User: A lone phenylalanine is the only aromatic residue in a mostly helical site on my target, a TetR transcriptional regulator with a Firmicutes-type C-terminal domain.

The target sequence is: MQNQSFVKNQSVENKLYEILKSLNDYFYENELGNFINRYFILPPEQFKEQLVQLCVESDKEIEKVLLKILSPEADKFISIDLIVASFFCHLDGMFLYMANYSREHYEKRLEEIWQVFWRGIQK

The starting nanobody is: QVQLQESGGGLVQAGGSLRLSCAASGSDVSDNPMTWYRQAPGKQREWVATMVDEDDKDYASSVEGRFTLSRDNAKNTVYLQMNSLKPEDTAVYYCNLHESRTSYWGQGTQVTVSS

Modelled complex:
Amino acid sequence: MQNQSFVKNQSVENKLYEILKSLNDYFYENELGNFINRYFILPPEQFKEQLVQLCVESDKEIEKVLLKILSPEADKFISIDLIVASFFCHLDGMFLYMANYSREHYEKRLEEIWQVFWRGIQK
Amino acid sequence: QVQLQESGGGLVQAGGSLRLSCAASGSDVSDNPMTWYRQAPGKQREWVATMVDEDDKDYASSVEGRFTLSRDNAKNTVYLQMNSLKPEDTAVYYCNLHESRTSYWGQGTQVTVSS
């Protein structure tokens, strides 16, 4: 992955966009939208505890990356807790879009939602 | 349930020092990022410092070099050592813990820096 050095030298805007875009593209290209919606939003009762634990662990790693990106320039943004919460809401909402819409519509919406998110976290 | 309790605030002369504590229960400070914010009367809440891990700490430019984060995992507590305090540091200080797509806030501790 040649992008690790590139990511370290990018602006906060580019780093956050790349995380959102990369996660969405990965799930779209692997057809995981329906799986995520079926098993992590409304998990089957017999697997609920194990699936919840996996979500907690995955979320912690994403949150740590977000905080590493945001903290050096945190003075420029609204509170980090609101940014993290909003980021996950956008990510989850895009999983619903990828399950229900064409790729063209999904990609257009992703870009539009990104613009609103980015403007909304500025001070 | 996760609960945070700040302590260590008080009245101090300019140039003095205070150490704030944030004791957590229901979640481990070693596993979750911790952030300090402050809010002065009539102002918006301002970021002060974040500890992602013991080796990954960041500070606002206004406090860098004067404030230091540390933690004691055995006591499940994060500390903010505040040195060379200025009247501009007067505020209510809040700790914030990030866990599982949510965050938890303490009730705050008042720091007042006189003269």

How should I read each round?

Expert: Each substitution is made in the binder and compared with the baseline, the best design so far. Numbering runs sequentially along each chain, without an antibody scheme. Structures and outcomes alike are computed, not measured, and may be mistaken.

User: What does histidine 98 to serine do?

Expert: His98, in CDR3, rests against target Leu67, Ile80 and Asp81. Computed binding goes down. Serine hydrogen-bonds to target Glu63 but gives up that packing, and binder Ser103 and Trp105 lose hydrogen bonds to Asp81. Serine is probably too small here.

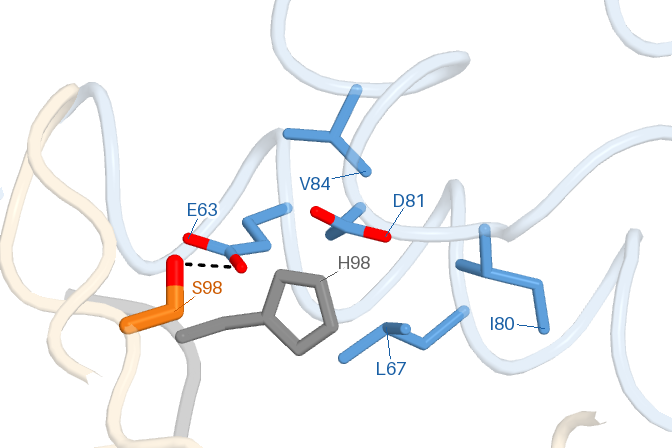
Histidine 98 to serine, with the old side chain gray, the new one orange, and target residues including Glu63, Leu67 and Asp81 blue. The close-ups each come from a single predicted structure, whose polar contacts are dashed; the text follows the consensus of the predictions, so the two can differ.

User: And asparagine 96 to arginine?

Expert: Asn96, in CDR3, grazes target Asp81. The variant comes out behind in the prediction. Arginine only brushes target Ile80 and Asp81, forming no salt bridge, while binder Trp105 loses its hydrogen bond. The bulk may disturb its neighbors.

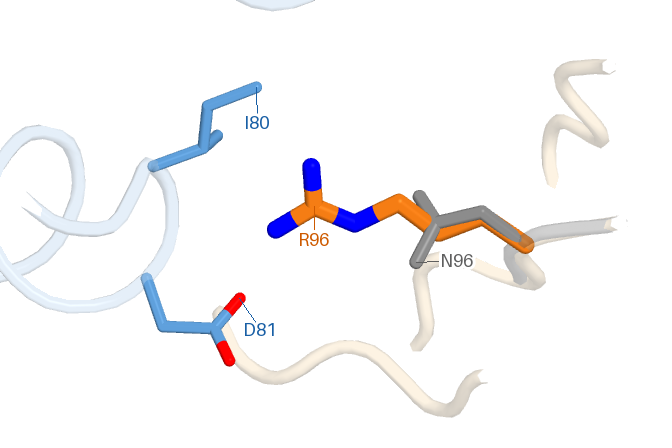
Asparagine 96 to arginine near target Ile80 and Asp81, with the old binder overlaid on the new pose.

User: What about histidine 98 to arginine?

Expert: This again replaces the ring against target Leu67, Ile80 and Asp81. Predicted affinity hardly changes. Arginine forms salt bridges with target Glu63 and Asp81 and touches Leu67 and Val84, perhaps offsetting the loss of the ring and of binder Trp105's hydrogen bond.

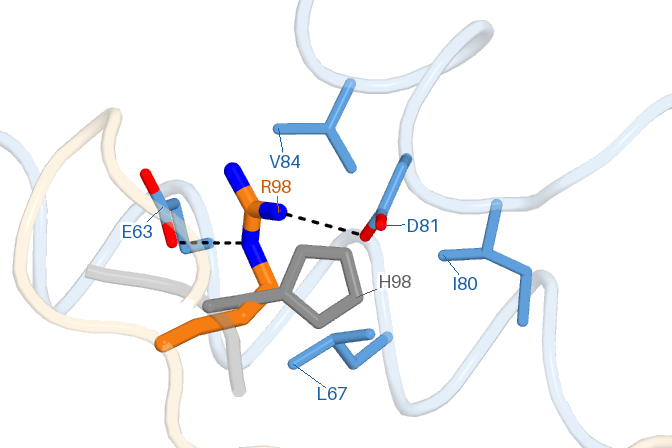
Histidine 98 to arginine, beside target Glu63, Leu67, Asp81 and Val84.

User: Arginine 101 to tyrosine?

Expert: Arg101, in CDR3, lies against target Phe88 and forms salt bridges with Asp59 and Asp92. Computed binding stays about level. The pose shifts, and tyrosine hydrogen-bonds to target Asp59 while covering Val84 and Phe88, apparently an even trade.

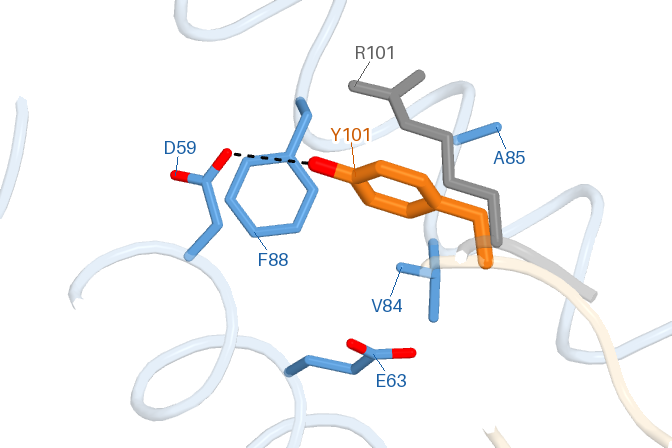
Arginine 101 to tyrosine near target Asp59, Val84 and Phe88, with the old binder overlaid on the new pose.

User: How does serine 100 to aspartate fare?

Expert: Ser100, in CDR3, skims target Val56, Asp59 and Glu63. The variant is predicted to bind more tightly and becomes the baseline. Aspartate merely grazes Glu63, which doesn't explain the gain. A shift in pose might: binder Arg101 reaches target Val84, though losing Asp92, and binder Ser103 adds a backbone hydrogen bond to target Asp81.

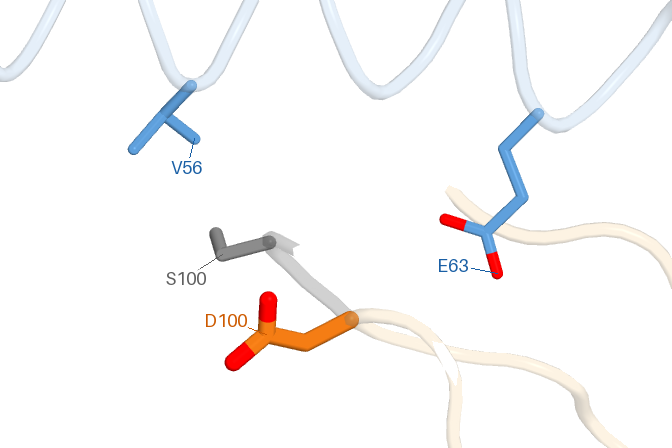
Serine 100 to aspartate, with target Val56 and Glu63.

User: Aspartate 31 to glutamine?

Expert: Asp31, in CDR1, lightly contacts target Lys60 and Lys64. Predicted affinity is essentially unchanged. Glutamine only brushes Lys60, suggesting that this side chain contributes little.

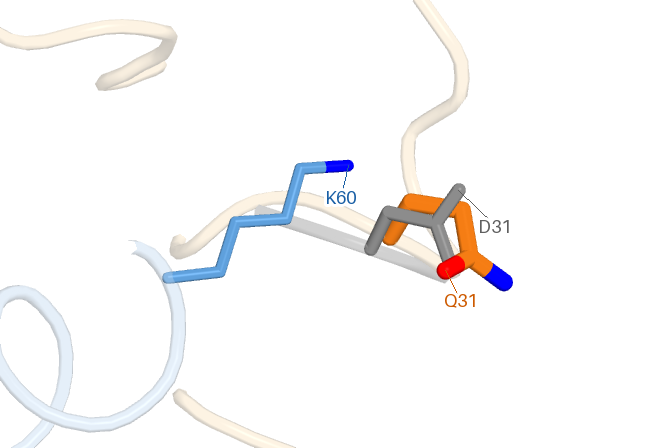
Aspartate 31 to glutamine, beside target Lys60.

User: What happens with threonine 50 to phenylalanine?

Expert: Thr50, in CDR2, just reaches target Ser71. The substitution is expected to hurt. The ring gains packing against target Leu67 and Lys68, so the contacts don't explain the result, though space may be tight.

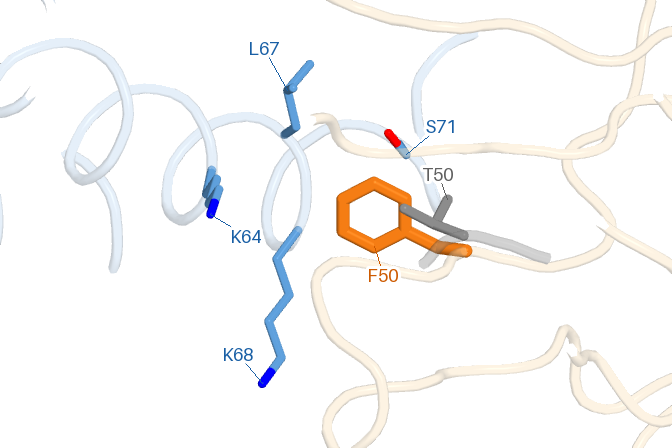
Threonine 50 to phenylalanine, with target Leu67, Lys68 and Ser71.

User: And proline 33 to methionine?

Expert: Pro33, in CDR1, sits against target Lys64 and Leu67. Predicted affinity decreases. Methionine keeps both and adds target Lys68, but binder Asp53 loses its salt bridge to Lys64, and binder Asp56 its packing against Lys68. The longer chain may crowd them.

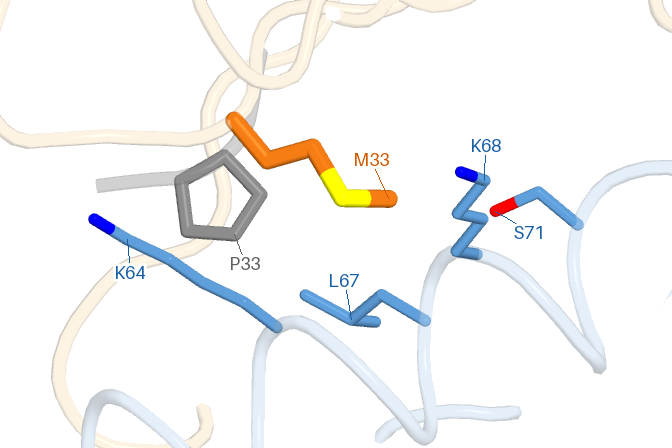
Proline 33 to methionine, near target Lys64, Leu67 and Lys68.

User: Aspartate 53 to tyrosine?

Expert: Asp53, in CDR2, pairs its charge with target Lys64. The prediction is roughly a tie. Tyrosine leans on Lys64 and hydrogen-bonds to target Glu61, plausibly compensating for the salt bridge.

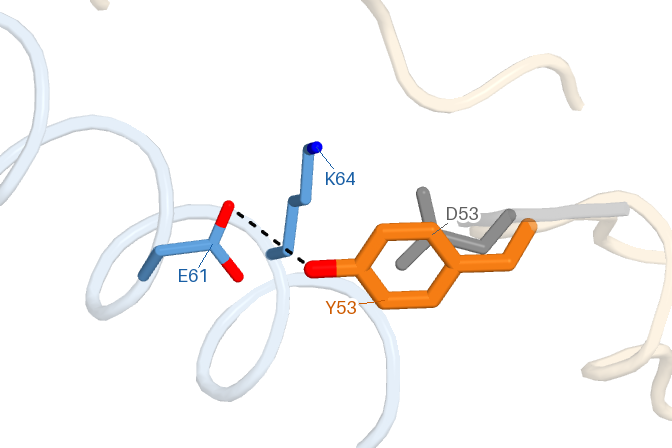
Aspartate 53 to tyrosine, with target Glu61 and Lys64.

User: What about histidine 98 to phenylalanine?

Expert: In the baseline, His98 touches target Leu67 and Asp81. Computed binding goes up, making this the baseline, with Asp100 retained. Phenylalanine spans target Glu63, Leu67, Ile80, Asp81 and Val84. Its larger, nonpolar ring probably suits the hydrophobic patch between those two acids.

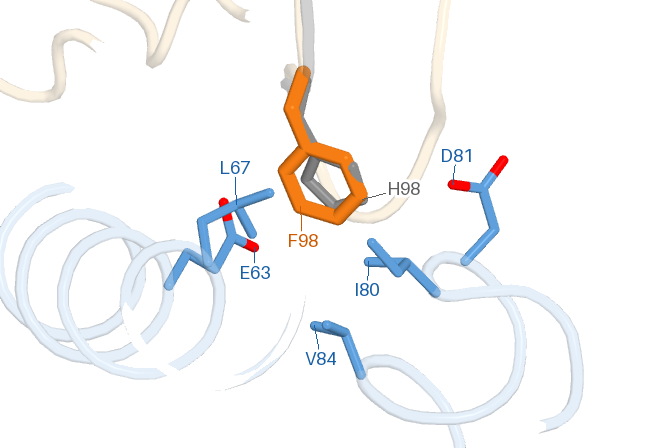
Histidine 98 to phenylalanine, among target Leu67, Ile80 and Val84.

User: Aspartate 56 to tyrosine?

Expert: Asp56, in CDR2, lies against target Lys68 and forms a salt bridge with it. The variant is predicted to bind more weakly. Tyrosine keeps only the packing, and binder Asp53 also loses target Lys64. Charge pairing with Lys68 seems to matter.

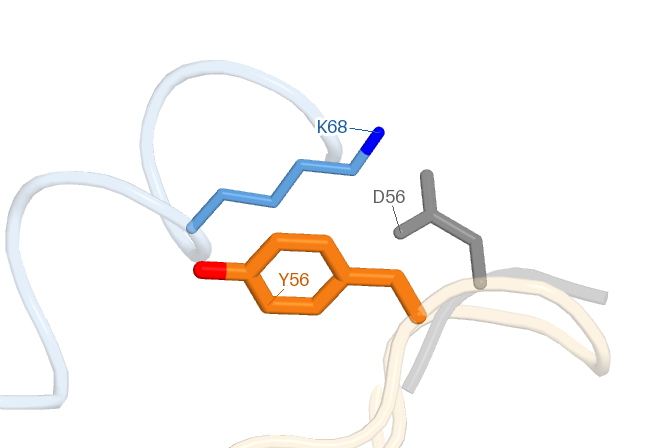
Aspartate 56 to tyrosine, beside target Lys68.

User: How does proline 33 to alanine fare?

Expert: Pro33 still contacts target Lys64 and Leu67. Computed binding holds about steady. Alanine keeps only Leu67, and binder Asp53 loses its salt bridge, while binder Glu99 gains one with target Lys60. A small residue appears tolerable here.

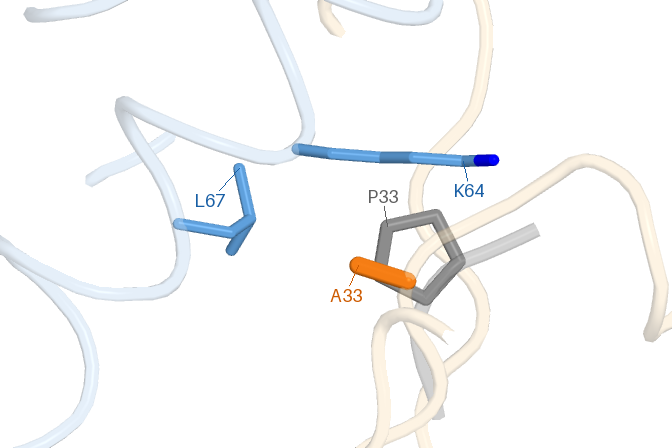
Proline 33 to alanine, with target Lys64 and Leu67.

User: And phenylalanine 98 to methionine?

Expert: Phe98 covers target Glu63, Leu67, Ile80, Asp81 and Val84. Methionine comes out behind in the prediction. It retains all but Glu63, while binder Ser103 loses its hydrogen bonds to Asp81. A flexible chain may brace the loop less well than a flat ring.

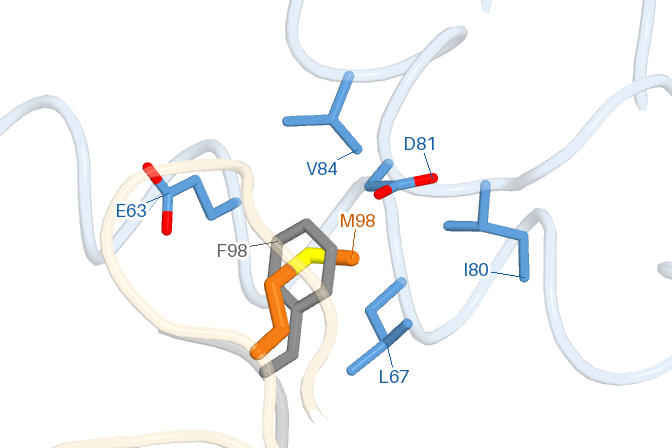
Phenylalanine 98 to methionine, near target Glu63, Leu67 and Asp81.

User: Arginine 101 to leucine?

Expert: Arg101 now forms salt bridges with target Asp59 and Glu63 and lies along Val84, Ala85 and Phe88. Predicted affinity decreases. Leucine preserves the nonpolar contacts but cannot engage either acid, which is the likely cost.

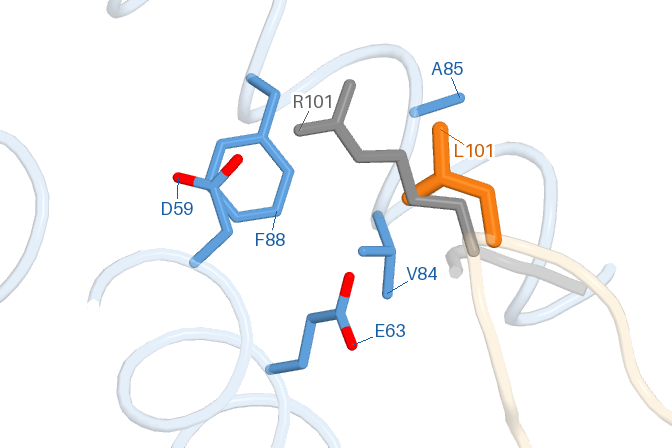
Arginine 101 to leucine, with target Asp59, Glu63 and Phe88.

User: Arginine 101 to histidine?

Expert: Arginine's same two salt bridges and nonpolar contacts are at stake. Computed binding scarcely moves, so the baseline keeps arginine. Histidine touches target Val84, Ala85 and Phe88 and hydrogen-bonds to Glu63, suggesting that hydrogen bonding can stand in for charge pairing.

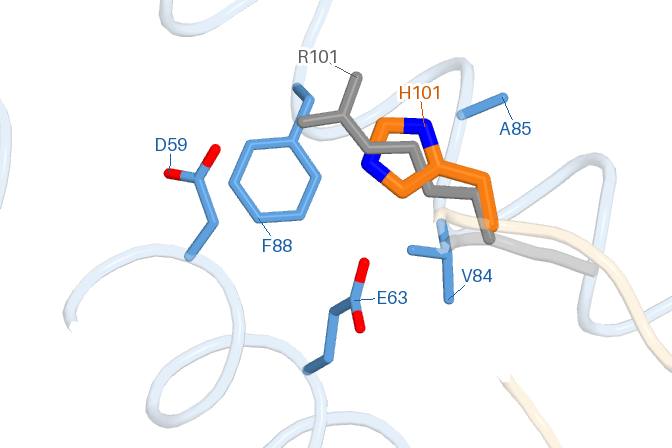
Arginine 101 to histidine, near target Glu63, Val84 and Phe88.

User: What does valine 52 to aspartate do?

Expert: Val52, in CDR2, nestles against target Lys64 and Lys68. This substitution is expected to hurt. Aspartate touches only Lys64 and forms a salt bridge with neither. The position probably faces the lysines' hydrocarbon stems rather than their charged tips.

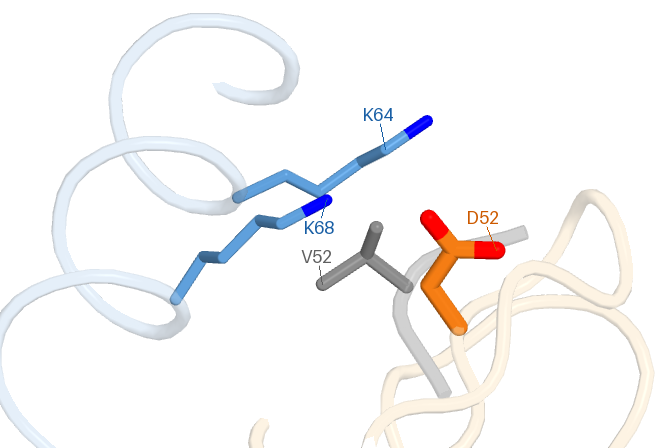
Valine 52 to aspartate, beside target Lys64 and Lys68.

User: And threonine 50 to aspartate?

Expert: Thr50 makes only glancing contact with target Ser71. The variant comes out far behind in the prediction. It cannot be placed reliably on the target, so there are no contacts to interpret. Burying a charge is one possible penalty.

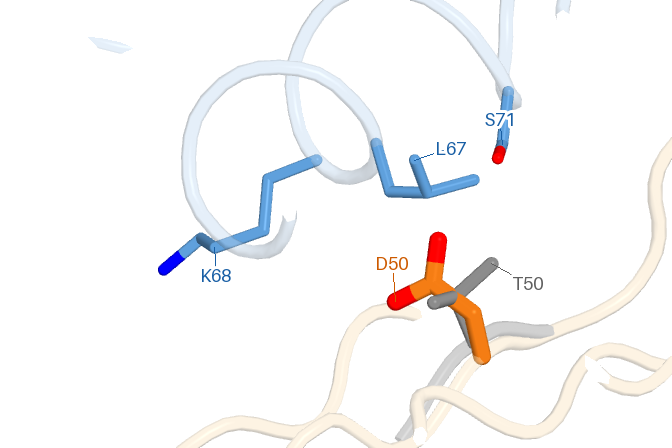
Threonine 50 to aspartate, overlaid on the baseline's pose near target Leu67, Lys68 and Ser71.

User: Which design is best overall?

Expert: It combines serine 100 to aspartate with histidine 98 to phenylalanine: QVQLQESGGGLVQAGGSLRLSCAASGSDVSDNPMTWYRQAPGKQREWVATMVDEDDKDYASSVEGRFTLSRDNAKNTVYLQMNSLKPEDTAVYYCNLFEDRTSYWGQGTQVTVSS

It is predicted to bind far more tightly than the start, with moderate confidence in the modelled interface.

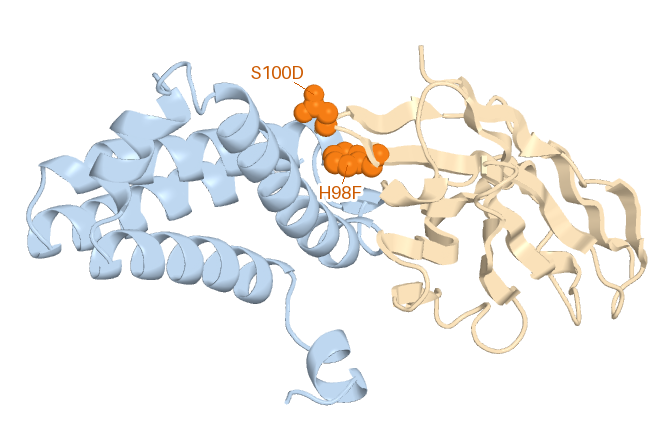
The final complex, with the target pale blue, the binder pale orange, and binder Asp100 and Phe98 as orange spheres.

User: What does this target want from a binder?

Expert: In CDR3, the predictions favor a nonpolar aromatic ring at 98, over target Leu67, Ile80 and Val84. At 101, they favor a side chain that both covers target Phe88 and bonds to Asp59 or Glu63, as arginine, tyrosine and histidine do. Binder Ser103 supplies hydrogen bonds to target Asp81. Aspartate is favored at 100, perhaps through the pose, despite the like charge of nearby target Glu63.

Around target Lys64 and Lys68, the predictions favor a compact residue at binder position 33, a nonpolar one at 52 and an acid at 56. They disfavor serine at 98, a purely nonpolar chain at 101, arginine at 96, and a bulky ring or especially an acid at 50.